Side-chain choices for an antibody against phytochrome C

A surface that mixes acidic and basic side chains with exposed nonpolar groups poses a chemical problem: a binder must replace the water around each charge it covers, and a group that suits one residue may repel its neighbor. The target here, a segment of Arabidopsis phytochrome C (UniProt P14714), presents such a surface to an antibody Fv. All structures and binding effects below are inferred by computation, not observed.

Target sequence: YLRHEVKDPEKAISFLQDLLHSSGLSEDQKRLLRTSVLCREQLAKVISDSDIEGIEEGYVELDCSEFGLQESLEAVVKQVMELSIERKVQISCDYPQEVSSMRLYGDNLRLQQILSETLLSSIRFTPALRGLCVSFKVIARIEAIGKRMKRVELEFRIIHPAPGLPEDLVREMFQPLRKGTSREGLGLHITQKLVKLMERGTLRYLRESEMSAFVILTEFPLI

Starting antibody: VH: QVQLVQSGAEVKKPGASVKVSCKASGYTFTSRGMHWVRQAPGQGLEWMGWISPYSGMTNYAQKVQGRVTMTADTSTSTAYMDLRSLRSDDTAVYYCARSDYYRGMDVWGQGTTVTVSS VL: DIVMTQTPLSLSVTPGQPASISCKSSQSLLHSDGNTYLYWYLQKPGQPPQLLIYEVSNRFSGVPDRFSGSGSGTDFTLKISRVEAEDVGIYYCMQGTHWPYTFGQGTKVEIK

Here is the predicted structure of the unmutated complex.
Amino acid sequence: YLRHEVKDPEKAISFLQDLLHSSGLSEDQKRLLRTSVLCREQLAKVISDSDIEGIEEGYVELDCSEFGLQESLEAVVKQVMELSIERKVQISCDYPQEVSSMRLYGDNLRLQQILSETLLSSIRFTPALRGLCVSFKVIARIEAIGKRMKRVELEFRIIHPAPGLPEDLVREMFQPLRKGTSREGLGLHITQKLVKLMERGTLRYLRESEMSAFVILTEFPLI
Amino acid sequence: QVQLVQSGAEVKKPGASVKVSCKASGYTFTSRGMHWVRQAPGQGLEWMGWISPYSGMTNYAQKVQGRVTMTADTSTSTAYMDLRSLRSDDTAVYYCARSDYYRGMDVWGQGTTVTVSS
Amino acid sequence: DIVMTQTPLSLSVTPGQPASISCKSSQSLLHSDGNTYLYWYLQKPGQPPQLLIYEVSNRFSGVPDRFSGSGSGTDFTLKISRVEAEDVGIYYCMQGTHWPYTFGQGTKVEIK
Repeated sequence: YLRHEVKDPEKAISFLQDLLHSSGLSEDQKRLLRTSVLCREQLAKVISDSDIEGIEEGYVELDCSEFGLQESLEAVVKQVMELSIERKVQISCDYPQEVSSMRLYGDNLRLQQILSETLLSSIRFTPALRGLCVSFKVIARIEAIGKRMKRVELEFRIIHPAPGLPEDLVREMFQPLRKGTSREGLGLHITQKLVKLMERGTLRYLRESEMSAFVILTEFPLI
Repeated sequence: QVQLVQSGAEVKKPGASVKVSCKASGYTFTSRGMHWVRQAPGQGLEWMGWISPYSGMTNYAQKVQGRVTMTADTSTSTAYMDLRSLRSDDTAVYYCARSDYYRGMDVWGQGTTVTVSS
Repeated sequence: DIVMTQTPLSLSVTPGQPASISCKSSQSLLHSDGNTYLYWYLQKPGQPPQLLIYEVSNRFSGVPDRFSGSGSGTDFTLKISRVEAEDVGIYYCMQGTHWPYTFGQGTKVEIK
């Protein structure tokens, strides 16, 4: 009899995954386990974001570690690829070469969450017409603070064809949550709050005559 | 060319209702909200409310809360403002204006004169 | 509701001379997103209002560079560097930071 961990299914799943990792697995079993870990991580992210009151008040603390920027950007593109294919919307990436060697100190999962949500929204609100493209551009500015410390200011531009988001989603992104906030608006609002938790983080949604864009600024220690 | 064309002038008695239409063309109607603004004779501009044609969400000025209903018909790209229980101080020119989150009210209709007299 | 107060309410200007209009809000117009949603509109005689300035200082498309906006917090200014005959009308400031949106009383600009 074991009623011990049944009350928290996420912890139970994590425990079983840890046990499987410590066993000798075939390549097929490793692939299945890897998929299971990804599903658990996505569920944990969704559960964490259900604490909307904590996010609104800024109680969420970033979980910082060293990470490679290029790997994070590639993961973001993979996370949105299914929707990109389904809607026949191409993703064009424009990164400076410095990105391939950048190692940052910060919350990698929250950065990916921010970029994935804005990229998904851009794809979702791009007309399903042939040859339309969402552009994912990165601009990096390195600042040295004496010999011992370097920082990088990152500007992410997620550009999609006009008309872009409906206006009420732009309002839901930036205004306090209220009854009747849409699911898309809630996801964008959480994203905006997470950006504000980032060092020097800002998010704007720009609307031009032919294109609309998310513009995200944030800053990281460079390792 | 973005254009907002409003319905014609109306004369009403106190206690009646008026429904002003605003037909949009030249842009994706559901991408932008619509504001309604009125201007009494010889006076300044007064914001009445806003509607999203995408979701139907609305926000109304306190002064007209309970008497106004704003709607949008996406099949005809037309926004409507229905003002009930009219009073003489509702006499004004009523404007629709296309909303932009950053730019505010970037395109305006020609205005609809509503006169409330006994 | 946020009260928007314009001064002066009327302004008579010699052609080619500068003009300046003040707009004060009853509370800060700094939005939680870091932007300030302060607008200037011009209503020419017999016409609907038209947008001149958004977010304090950005000129809307087609607005001549003789128009400039400035300010922060609760104090804002519209300047016309050289008033021309086509600038005649009533200028309104408006705030869009807080629901409900509110306008100033208007400033009538005339040519002497």

HC and LC mark the antibody's heavy and light chains, and numbering is sequential along each chain. Each trial is made from, and compared with, the parent sequence, meaning the best design so far.

In the starting model, the second HC loop lies against the target helix carrying E167, D168 and R171. The third HC loop reaches from that helix to target R204, Y205, R207 and E208, while the LC meets target R171, F174, K196 and R204.

Trial 1 makes the replacements HC T30→D/S55→M/R103→Q. HC T30 grazes target P166, HC S55 hydrogen-bonds to target D168, and HC R103 forms a salt bridge with target E208 and a hydrogen bond to the backbone of target R207. The variant ranks far worse and cannot be placed reliably on the target. Losing the hydroxyl and the positive charge may both matter, but their effects cannot be separated from that of the added acid.

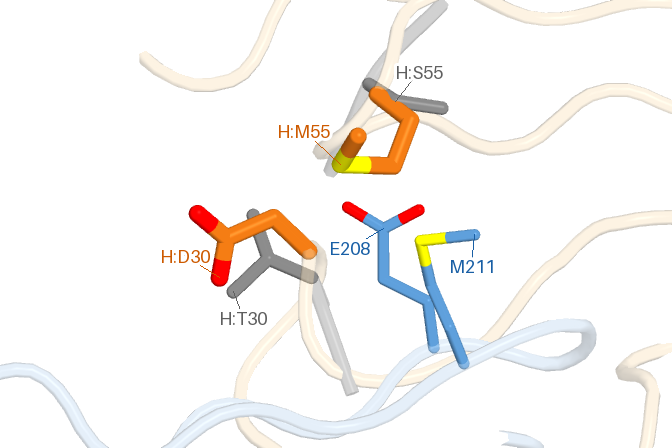
HC S55→M and T30→D near target E208 and M211, with the parent overlaid on the variant's pose, old side chains in gray, new ones in orange and target residues in blue. Only one of the repeated predictions is pictured each time, with dashes for its possible hydrogen bonds; the description keeps to bonds found in a majority of the models.

Trial 2 tests HC T30→D/D100→K/R103→Q. HC S55 stays, and the change falls instead on HC D100, which forms a salt bridge with target R207. This variant is expected to be a much weaker binder, and its pose is uncertain. Lysine would put a positive charge beside the target arginine, a plausible cost on top of any from the other replacements.

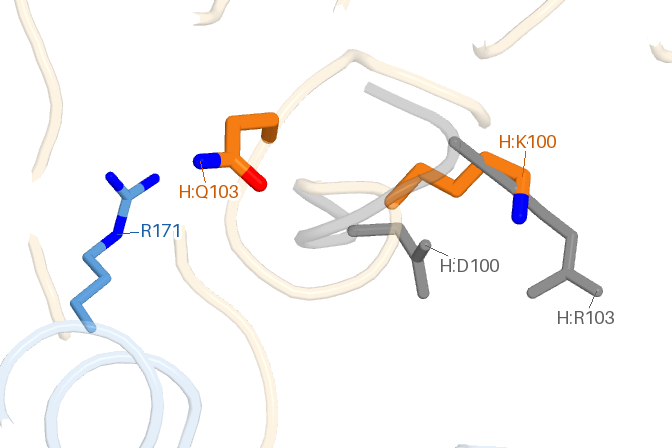
HC R103→Q and D100→K with target R171, the parent overlaid on the variant's pose.

Trial 3, HC T30→D/D100→S/R103→Q, gives the partner of target R207 a small, neutral side chain. The combination is predicted to be strongly deleterious, again without a dependable pose, so charge reversal is not needed for a large loss. All three variants so far share HC T30→D/R103→Q, and none isolates a cause.

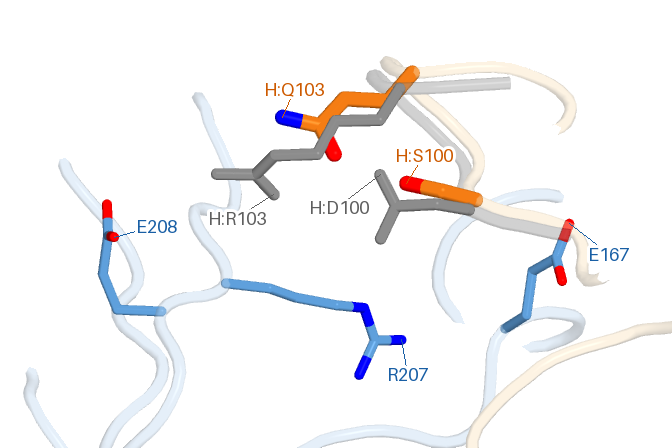
HC R103→Q and D100→S with target E167, R207 and E208.

Trial 4 makes HC R32→Y in the first HC loop, where the arginine rests against target R207, positive charge beside positive charge. The variant ranks better and becomes the parent sequence. Tyrosine still lies against target R207, while the HC S31 backbone gains a hydrogen bond to that residue and HC Y102 gains contact with target F174. The likely benefit is that packing survives while repulsion disappears.

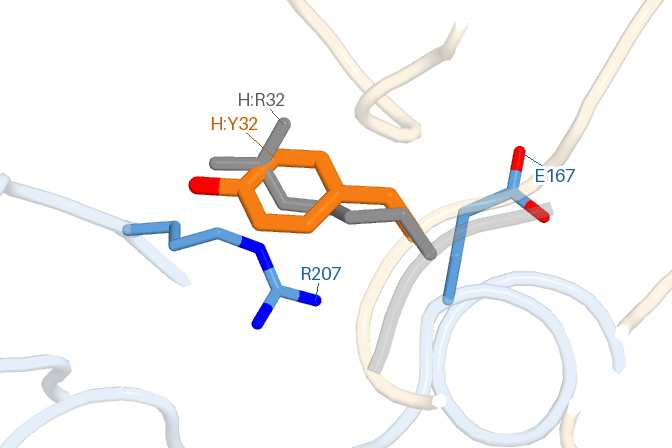
HC R32→Y beside target E167 and R207.

Trial 5 makes HC S99→E at the base of the third HC loop, where serine hydrogen-bonds to target E167. The replacement is computed to be highly unfavorable, and no trustworthy pose emerges. Glutamate probably fails in both size and charge, bringing a longer, negative side chain to an acid that had a hydrogen-bond donor.

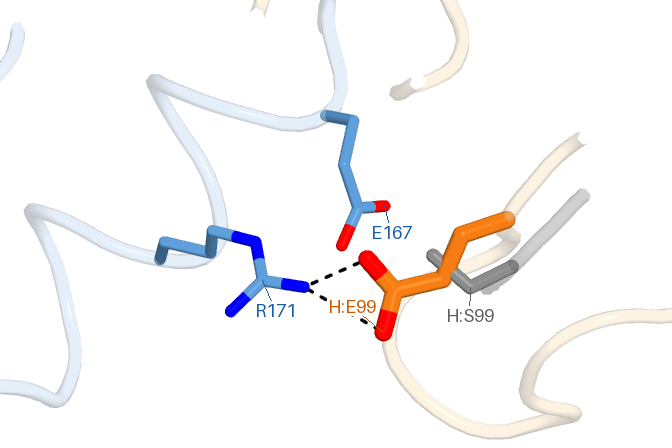
HC S99→E with target E167 and R171.

Trial 6 tests HC W50→N in the second HC loop. The tryptophan hydrogen-bonds to target E167 and lies against target D168 and R171. The result is expected to be a weaker binder. Asparagine makes no persistent target contact, and hydrogen bonds from HC S31, S52 and S99 disappear. New contacts with target R178, G180 and E184 suggest that the interface shifts without the large ring, but they do not appear to compensate.

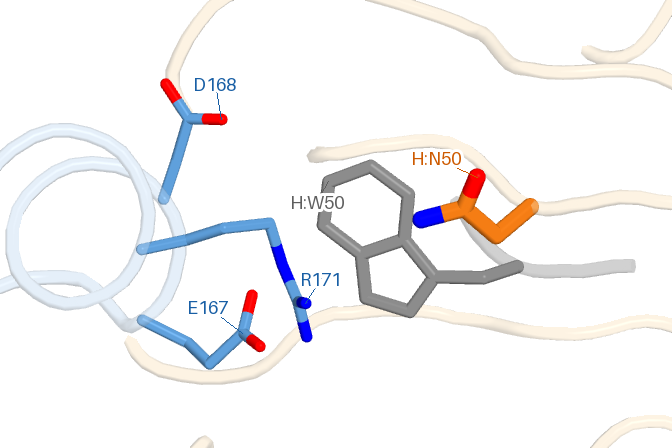
HC W50→N with target E167, D168 and R171.

Trial 7 makes LC D33→E in the first LC loop, where aspartate touches target F174. This replacement is predicted to be beneficial and joins HC R32→Y in the parent sequence. Glutamate keeps the contact with target F174, while LC H31 loses its own. The extra methylene may fit the ring more comfortably, though the contacts do not explain the gain.

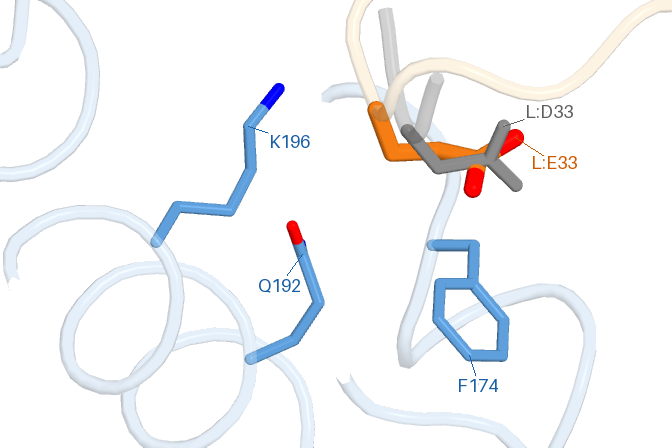
LC D33→E with target F174, Q192 and K196.

Trial 8 makes HC S52→H, replacing a serine in the second HC loop that sits against target D168 and hydrogen-bonds to it. The variant ranks far worse, with no reliable placement. Histidine can also form hydrogen bonds, so its bulk is the more likely difficulty.

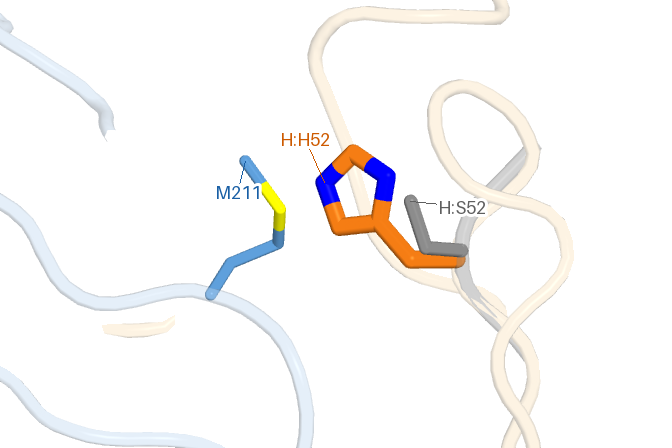
HC S52→H with target M211, the parent overlaid on the variant's pose.

Trial 9, HC W50→T, returns to the tryptophan that meets target E167, D168 and R171. Threonine is computed to be very unfavorable, and the binding geometry is left uncertain. Like asparagine, it offers a polar group without the broad indole surface, which suggests that this position needs reach and packing as well as a donor.

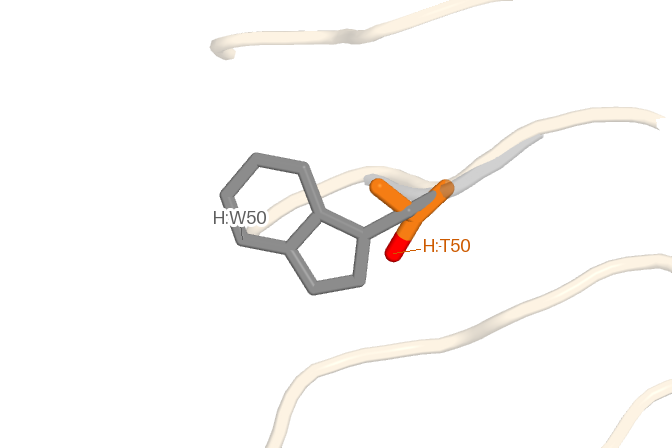
HC W50→T, with the parent overlaid on the variant's pose.

Trial 10 tests HC M57→D, farther along the second HC loop, where methionine only brushes target E172 and G180. A much weaker binder is expected. The aspartate sits close to target D168, and repulsion between the acids is the probable cause. Despite some contacts gained elsewhere, HC Y54 loses its packing against target F125 and L169, as does HC Y101 against target R171.

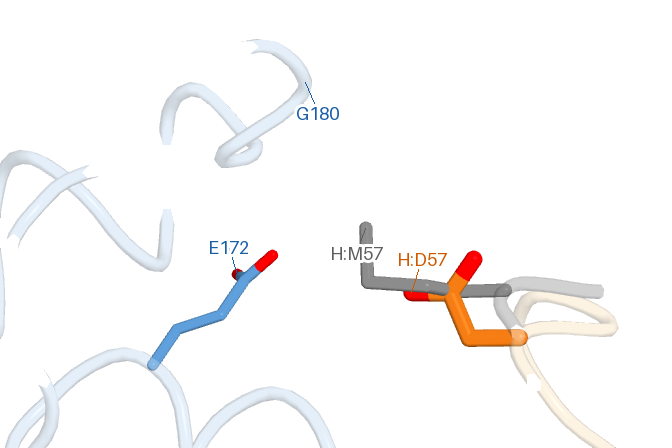
HC M57→D with target E172 and G180.

Trial 11 makes HC M57→N at the same lightly engaged methionine. The change is computed to be favorable and is carried into the parent sequence. Asparagine hydrogen-bonds to target D168, although HC S52 gives up its bond to that residue and HC Y102 leaves target F174. Asparagine and aspartate are nearly the same size, so their opposite outcomes point to chemistry: a neutral amide can donate a hydrogen bond to the acid that a carboxylate repels.

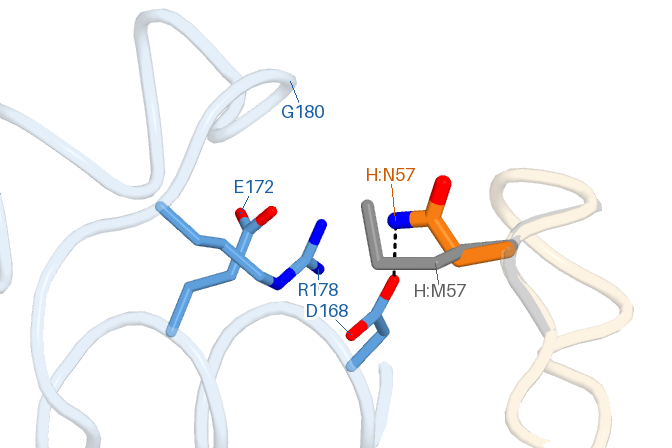
HC M57→N with target D168, E172, R178 and G180.

Trial 12 makes LC W99→Y in the third LC loop, where tryptophan lies against target R171. It is predicted to be strongly deleterious. Tyrosine hydrogen-bonds to the arginine instead, as does HC H35, but HC W50 loses its contacts with target E167 and D168, and HC Y54 leaves target F125. The larger ring may support an arrangement that added hydrogen bonds cannot replace.

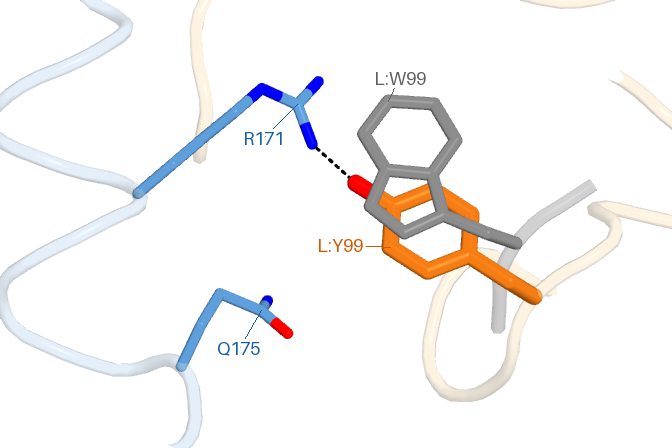
LC W99→Y with target R171 and Q175.

Trial 13 tests HC Y32→Q at the tyrosine resting on target R207. This variant ranks worse. Glutamine still touches the arginine, and HC S99 gains a hydrogen bond to target R171, but HC S31 loses its bond to target R207 and HC W50 disengages from target E167 and D168. Since glutamine is also neutral, tyrosine seems to offer more than relief from repulsion, perhaps a flat, rigid packing surface.

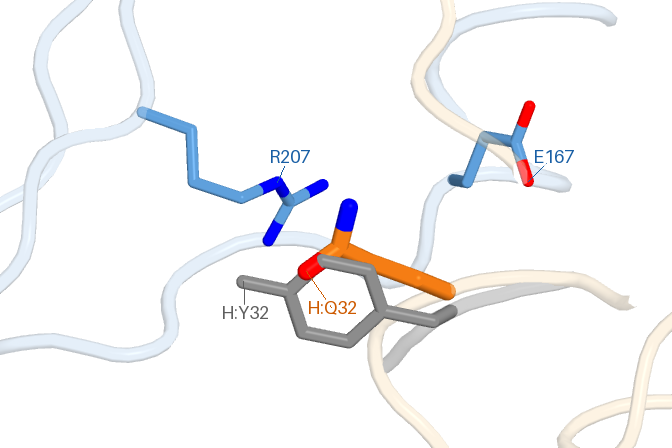
HC Y32→Q with target E167 and R207.

Trial 14 makes HC S52→N. In the current parent sequence, this serine touches target D168 without hydrogen-bonding to it. The variant is expected to be a far weaker binder and has no dependable pose. Together with the histidine result, this suggests little room for anything larger than serine.

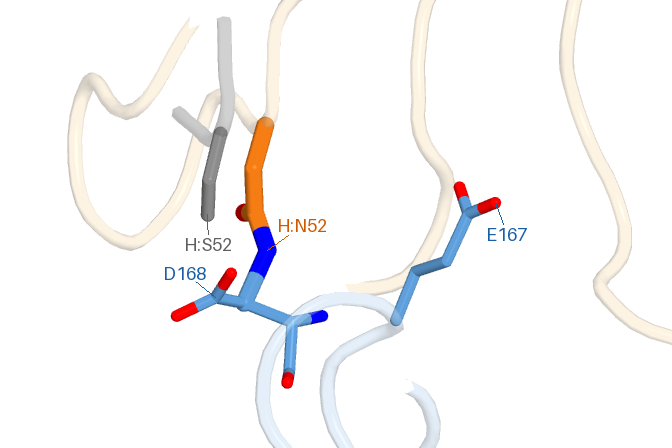
HC S52→N with target E167 and D168.

The best design overall is that of trial 11, which carries HC R32→Y/M57→N and LC D33→E. It ranks far better than the start, and its interface is predicted with confidence.

Final antibody: VH: QVQLVQSGAEVKKPGASVKVSCKASGYTFTSYGMHWVRQAPGQGLEWMGWISPYSGNTNYAQKVQGRVTMTADTSTSTAYMDLRSLRSDDTAVYYCARSDYYRGMDVWGQGTTVTVSS VL: DIVMTQTPLSLSVTPGQPASISCKSSQSLLHSEGNTYLYWYLQKPGQPPQLLIYEVSNRFSGVPDRFSGSGSGTDFTLKISRVEAEDVGIYYCMQGTHWPYTFGQGTKVEIK

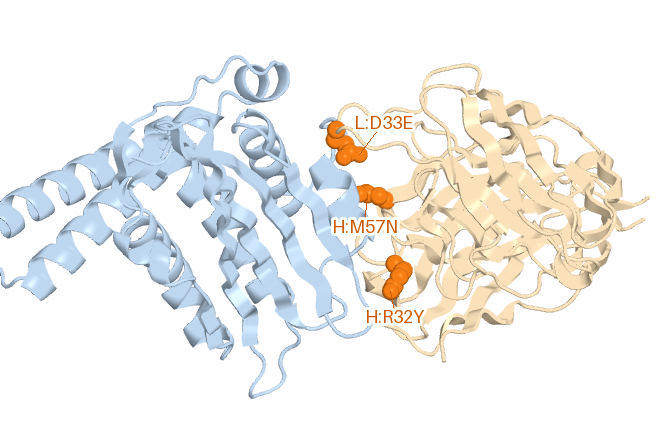
The whole final complex, with the target in pale blue, the antibody in pale orange and the side chains that differ from the start as orange spheres.

Around target E167 and D168, the predictions favor neutral hydrogen-bond donors of suitable size: tryptophan at HC 50, small serines at HC 52 and HC 99, and asparagine at HC 57. Against the target's arginines they favor aromatic faces, with tyrosine at HC 32 for R207 and tryptophan at LC 99 for R171. Beside target F174, they prefer glutamate to aspartate at LC 33.

The modelled interface also pairs HC S55 with target D168, HC D100 with target R207 and HC R103 with target E208, although these positions are tested only in combinations. HC Y54, Y101 and Y102 supply aromatic packing and LC E55 forms a salt bridge with target R204, all untested by replacement. The predictions argue against acids at HC 57 or HC 99, arginine at HC 32, extra bulk at HC 52, and smaller side chains in place of either interface tryptophan.